# Nanobody binding to a Corynebacterium phosphoribosylamine–glycine ligase

A glutamate in a loop near the start of the target chain was the landmark of this site. Around it lay a helix bearing a valine and a lysine, a leucine and a proline from the same loop, and a second loop from farther along the chain. The target was phosphoribosylamine–glycine ligase from Corynebacterium, possibly just one domain of it, and the binder was a nanobody. All structures and effects on binding described here came from computation, not from experiment.

Target sequence: MSSVFTKIINGELPGRFIYRDDKVAAFLTIEPVAYGHTLVVPVEEVDKWTDIDQATWADMNDIAQQIGDGVIECFGSERAGYMIAGFEVPHAHIHIFPANDMSGYNLSTIMAADETDPAKMDDAAAKLRNFLGTDQNGYLP

Starting nanobody: QVQLQESGGGLVQPGGSLRLSCAASGSISSLLAMGWYRQPPGKQREWVATILRDDGTNYADSVKGRFAISRDNAKNTVYLQMNDLKPEDTAVYYCNAMRLRGDSWGQGTQVTVSS

Residues are numbered sequentially along each chain, without an antibody numbering scheme. In the starting model, the target's Glu12 formed a hydrogen bond with the nanobody's framework Tyr37, lay against Trp47, and offered its backbone to Thr50 of CDR2. Nanobody Leu52 rested on target Pro14. From CDR3, Asp103 made a salt bridge with target Lys7, and Arg101 hydrogen-bonded to the backbone of target Phe87.

Each round altered the best design so far, called the reference, and was compared with it.

## Round 1: leucine 32 to isoleucine

Changing leucine 32 to isoleucine in CDR1 was predicted to be beneficial. Both side chains rested against Val4 in the target helix, so the contacts alone did not explain the gain. Isoleucine is as large and as hydrophobic as leucine but branches closer to the backbone, which may have given a closer fit to the valine. The Ile32 design became the reference.

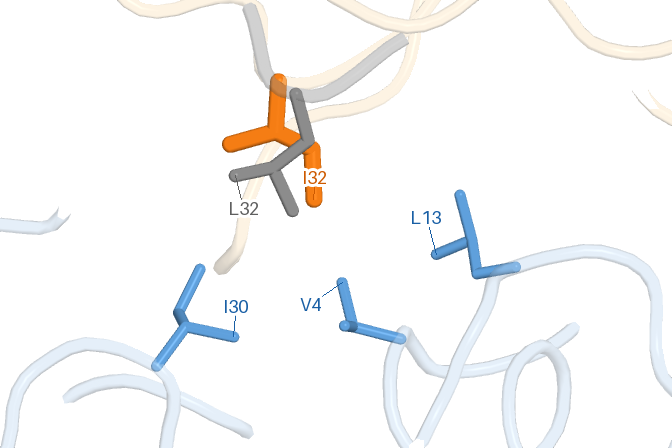
Leucine 32 to isoleucine beside target Val4, Leu13 and Ile30, with the old side chain in gray, the new one in orange and target residues in blue. These views use one predicted model apiece and draw its polar contacts as dashes; the description keeps to bonds found in a majority of the models.

## Round 2: asparagine 96 to arginine

Replacing asparagine 96 with arginine in CDR3 gave a large predicted loss. Asn96 had only grazed the target's Lys7, and with arginine the complex could not be modelled reliably. A long, positive side chain beside a lysine could have caused crowding or repulsion, though neither could be confirmed. The change was dropped.

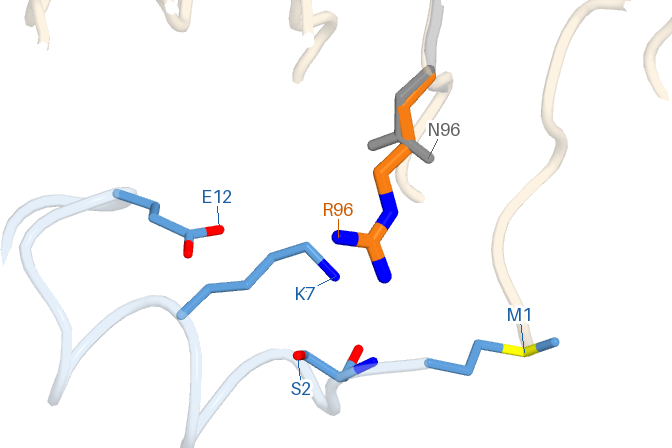
Asparagine 96 to arginine, overlaid on the reference pose near target Ser2, Lys7 and Glu12.

## Round 3: leucine 100 to phenylalanine

The variant with leucine 100 changed to phenylalanine scored below the reference. At this CDR3 position, leucine had lain against target Val4 and Val89. The ring kept both and also reached target Ile30, Glu31 and Glu88, yet the wider contact did not help. A rigid aromatic group may have fitted this partly acidic surface less comfortably than a flexible chain. Leu100 stayed.

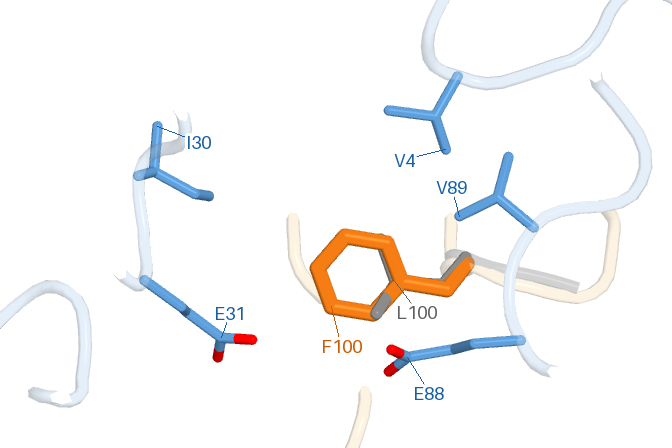
Leucine 100 to phenylalanine among target Val4, Ile30, Glu31, Glu88 and Val89.

## Round 4: isoleucine 32 to tryptophan

Changing isoleucine 32 to tryptophan was predicted to impair binding severely. The indole still met target Val4 and extended to Leu13 and Ile30. Elsewhere, however, nanobody Arg101 lost the hydrogen bonds it made in the reference to the backbone of target Phe87 and Glu88. The extra bulk in CDR1 probably shifted the way CDR3 met the second loop, and the change was discarded.

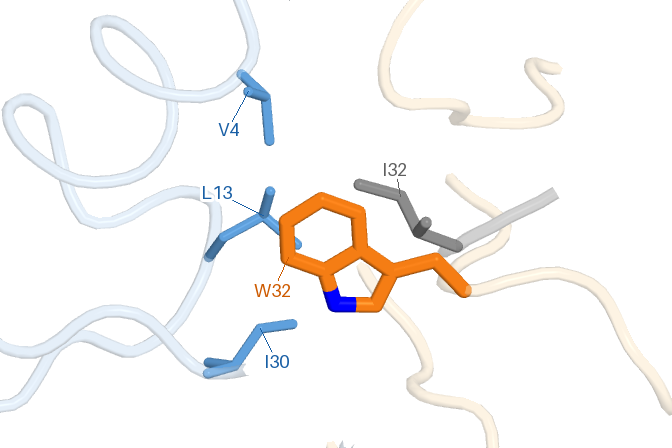
Isoleucine 32 to tryptophan with target Val4, Leu13 and Ile30.

## Round 5: aspartate 103 to tyrosine

With aspartate 103 changed to tyrosine, the nanobody was expected to be a much weaker binder. Asp103 in CDR3 had formed the salt bridge with target Lys7, and the variant had no dependable binding arrangement. Tyrosine is bulkier and has no negative charge to offer the lysine, so losing that pairing was a likely cause. Asp103 was retained.

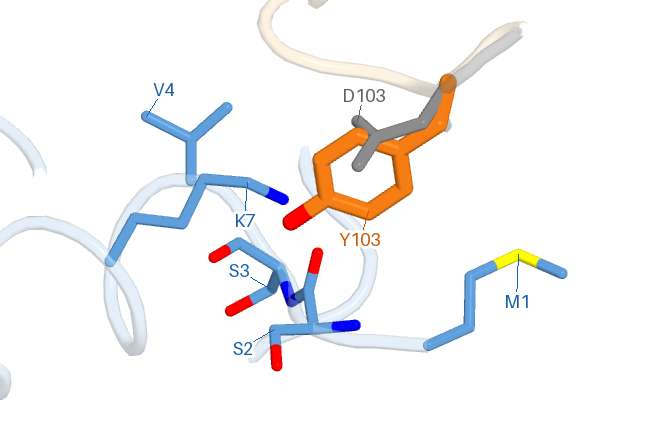
Aspartate 103 to tyrosine, superimposed on the reference pose near target Ser2, Val4 and Lys7.

## Round 6: isoleucine 32 to phenylalanine and leucine 100 to phenylalanine

Changing isoleucine 32 to phenylalanine together with leucine 100 to phenylalanine was predicted to be strongly deleterious. Phe32 left target Val4 for Leu13 and Ile30, while Phe100 kept target Val4 and Val89 and also reached Ile30. Nanobody Arg101 lost its hydrogen bond to the backbone of target Glu88. Phe100 alone had cost less in round 3, which suggested that the ring at 32 added to the damage, perhaps because both rings crowded the same patch. Neither was kept.

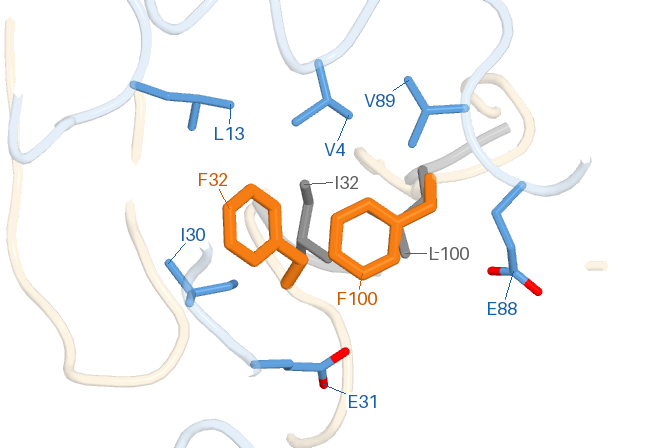
Isoleucine 32 to phenylalanine and leucine 100 to phenylalanine around target Val4, Leu13, Ile30 and Val89.

## Round 7: asparagine 58 to leucine

Changing asparagine 58 to leucine in CDR2 brought a predicted gain. Asparagine had hydrogen-bonded to the backbone of target Gly11, whereas leucine settled against target Leu13. A hydrogen bond near the edge of an interface competes with water, so covering a nonpolar side chain may have been worth more here. The new reference carried Ile32 and Leu58.

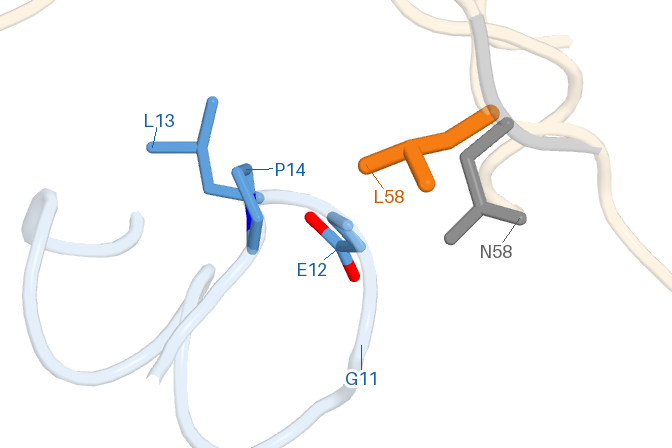
Asparagine 58 to leucine beside the target loop of Gly11, Glu12, Leu13 and Pro14.

## Round 8: asparagine 96 to tyrosine

Substituting asparagine 96 with tyrosine gave a design that scored far below the reference. Like asparagine, tyrosine made only marginal contact with target Lys7. The differences appeared nearby, where nanobody Met98 picked up target Val4 and Ile32 lost it. Taken with the arginine result, this suggested that a large residue at 96 disturbed the surrounding fit. The reference was unchanged.

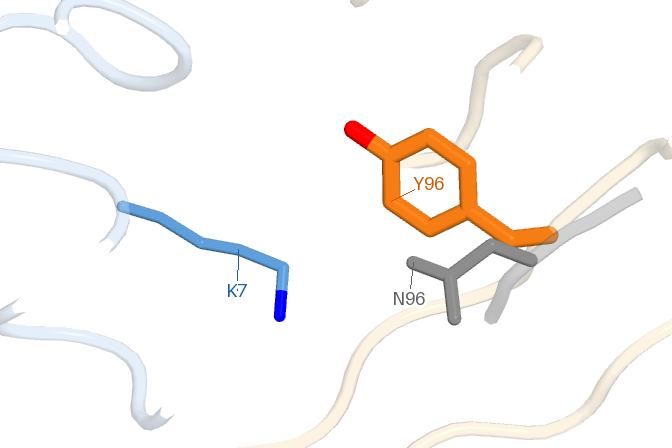
Asparagine 96 to tyrosine near target Lys7.

## Round 9: alanine 33 to leucine and asparagine 96 to arginine

The pairing of alanine 33 to leucine with asparagine 96 to arginine was predicted to impair binding greatly. Ala33 in CDR1 had been just within reach of target Leu13, as Asn96 had of target Lys7, and the variant's placement on the target was uncertain. Arg96 had behaved the same way alone, so the round showed only that Leu33 did not rescue it. Both changes were set aside.

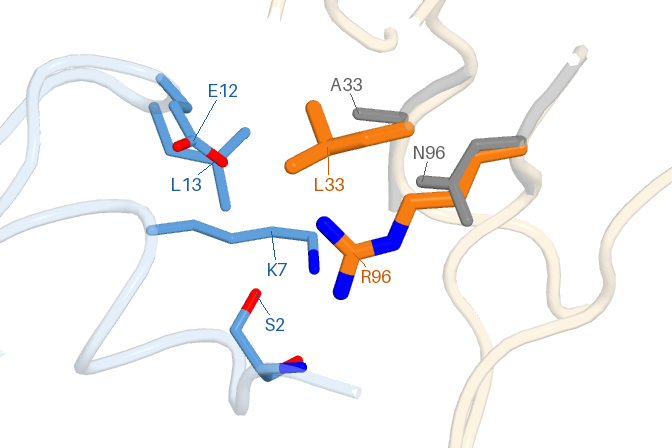
Alanine 33 to leucine and asparagine 96 to arginine, laid over the reference pose with target Lys7, Glu12 and Leu13.

## Round 10: threonine 50 to lysine

Changing threonine 50 to lysine in CDR2 led to a large predicted loss. Threonine had hydrogen-bonded to the backbone of target Glu12, and the lysine variant yielded no trustworthy model of the complex. A positive charge near a glutamate can look attractive, but the original partner was the main chain, which a short hydroxyl-bearing residue could reach neatly. Lysine was probably too long for that space, and Thr50 remained.

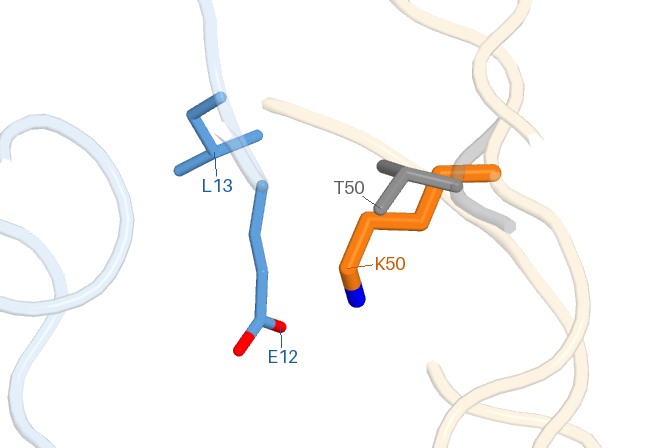
Threonine 50 to lysine next to target Glu12 and Leu13.

## Round 11: leucine 58 to threonine

Replacing leucine 58 with threonine was predicted to be deleterious. The contact with target Leu13 disappeared, and threonine merely brushed target Gly11 and Glu12. Being shorter and more polar, it apparently could neither cover Leu13 nor restore the hydrogen bond that asparagine had made. Leu58 was kept.

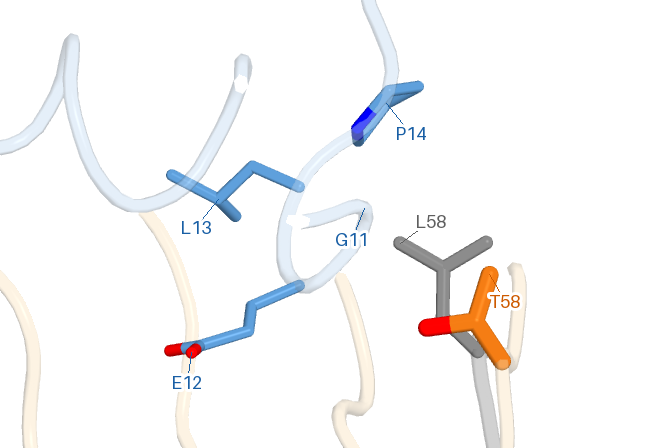
Leucine 58 to threonine alongside target Gly11, Glu12, Leu13 and Pro14.

## Round 12: leucine 31 to phenylalanine and leucine 58 to asparagine

A design combining leucine 31 to phenylalanine with leucine 58 to asparagine was expected to be a weaker binder. Position 31 in CDR1 had no persistent contact with the target in either form. Asn58 regained its hydrogen bond to the backbone of target Gly11 and gave up target Leu13. Undoing round 7 could account for the loss, while the separate effect of Phe31 stayed unknown. Neither change went forward.

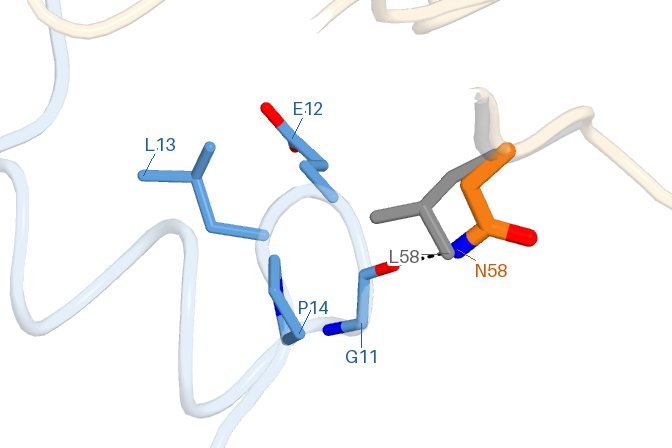
Leucine 58 to asparagine with target Gly11, Glu12, Leu13 and Pro14.

## Round 13: methionine 98 to tyrosine

The change of methionine 98 to tyrosine in CDR3 scored far below the reference. Both residues lay against target Lys7 and Leu13, but the surroundings rearranged. Nanobody Ile32 lost target Val4, and Arg101 exchanged its backbone hydrogen bonds with target Phe87 and Glu88 for a salt bridge to Glu88. Flexible methionine probably fitted a space that the stiff ring could occupy only by displacing its neighbors, and the new salt bridge did not compensate. Met98 stayed.

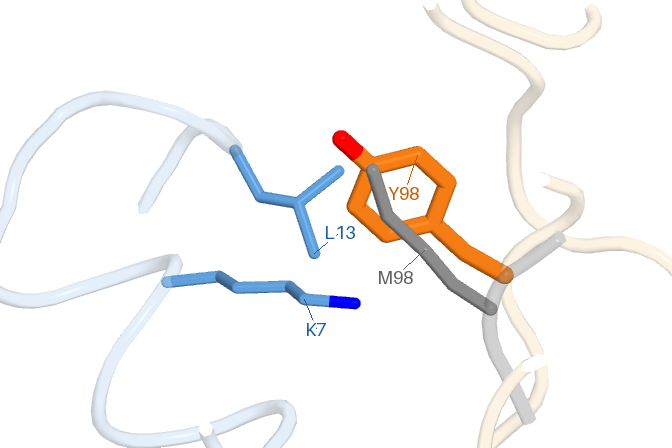
Methionine 98 to tyrosine against target Lys7 and Leu13.

## Round 14: asparagine 96 to leucine and arginine 99 to glycine

Changing asparagine 96 to leucine along with arginine 99 to glycine was predicted to improve binding. Before and after, these CDR3 positions made only faint contact, 96 with target Lys7 and 99 with target Val4. Nanobody Arg101 even lost its hydrogen bond to the backbone of target Glu88, so the contacts did not explain the gain. Leucine is close to asparagine in size and may have supported the loop better, or glycine may have let it relax. Neither could be credited separately, and both entered the reference.

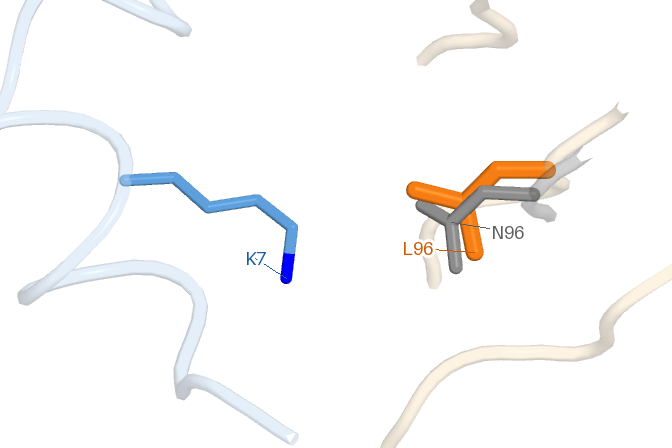
Asparagine 96 to leucine near target Lys7.

## Round 15: leucine 58 to glutamate and leucine 96 to glycine

Changing leucine 58 to glutamate and leucine 96 to glycine together produced a predicted loss. Glu58 abandoned target Leu13 and only skimmed target Gly11, Glu12 and Pro14, putting a negative charge near the target's own glutamate. Gly96 no longer had even a light, consistent contact with target Lys7. The loss agreed with the other polar residues tried at 58, but either change could have contributed. Both leucines were retained.

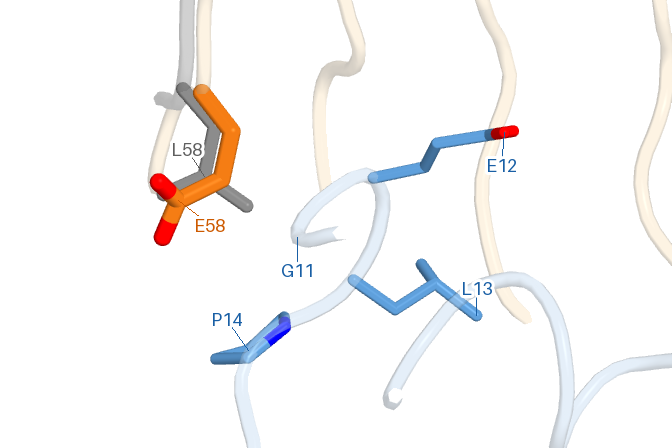
Leucine 58 to glutamate by target Gly11, Glu12, Leu13 and Pro14.

## Round 16: leucine 100 to arginine

Changing leucine 100 to arginine was predicted to be roughly neutral. In this reference, leucine rested on target Glu88 and Val89. Arginine instead formed a salt bridge with target Glu31, while nanobody Ile32 lost target Val4. The new charge pair seemed to offset the lost packing without exceeding it, so the reference kept Leu100.

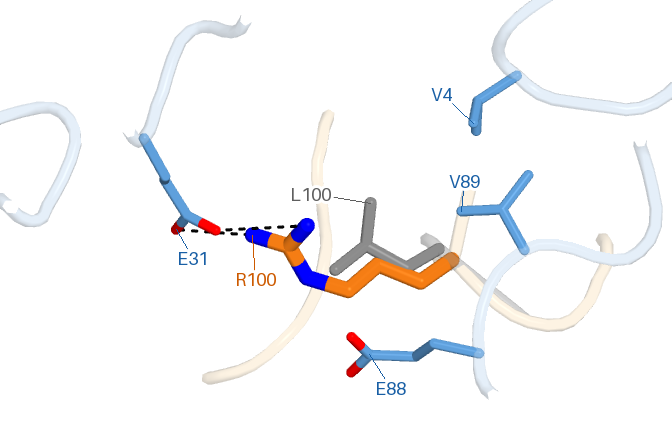
Leucine 100 to arginine among target Val4, Glu31, Glu88 and Val89.

## The final design

The best design was the one from round 14. It carried leucine 32 to isoleucine, asparagine 58 to leucine, asparagine 96 to leucine and arginine 99 to glycine. It scored far above the starting nanobody, and its interface was predicted with confidence.

Final nanobody: QVQLQESGGGLVQPGGSLRLSCAASGSISSLIAMGWYRQPPGKQREWVATILRDDGTLYADSVKGRFAISRDNAKNTVYLQMNDLKPEDTAVYYCLAMGLRGDSWGQGTQVTVSS

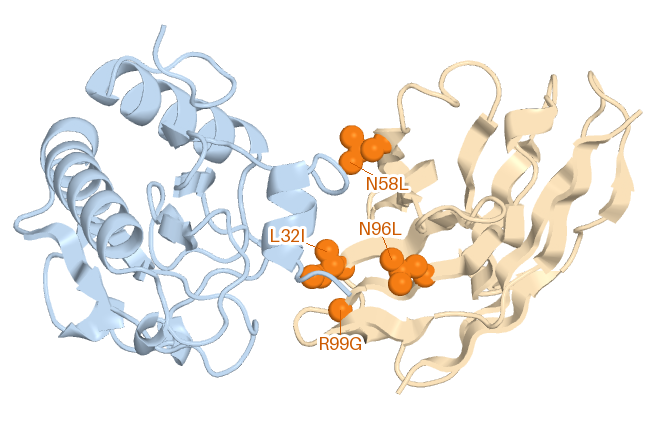
The whole final complex, with the target in pale blue, the nanobody in pale orange and the side chains that differ from the start as orange spheres.

## What the predictions favored at this site

The predictions favored keeping the polar anchors. Target Glu12 was held by nanobody Tyr37 and Trp47, which were never varied, and by the short Thr50 at its backbone. Target Lys7 was matched by the negative charge of Asp103.

Around those anchors, the models preferred medium-sized, nonaromatic hydrophobic residues: Ile32 on target Val4, Leu58 on target Leu13, and Met98 against target Lys7 and Leu13. Leu52, also unvaried, covered target Pro14. At the second loop, Leu100 met target Glu88 and Val89, with Arg101 also resting on Glu88, and arginine was a comparable alternative at 100. Leu96 and Gly99 were favored as a pair.

The changes to avoid, by these predictions, were aromatic rings at 32, 96, 98, 100 and 103, long positive side chains at 50 and 96, and polar residues at 58. Larger side chains that reached more of the target often cost contacts elsewhere, so a close fit appeared to matter more than added bulk.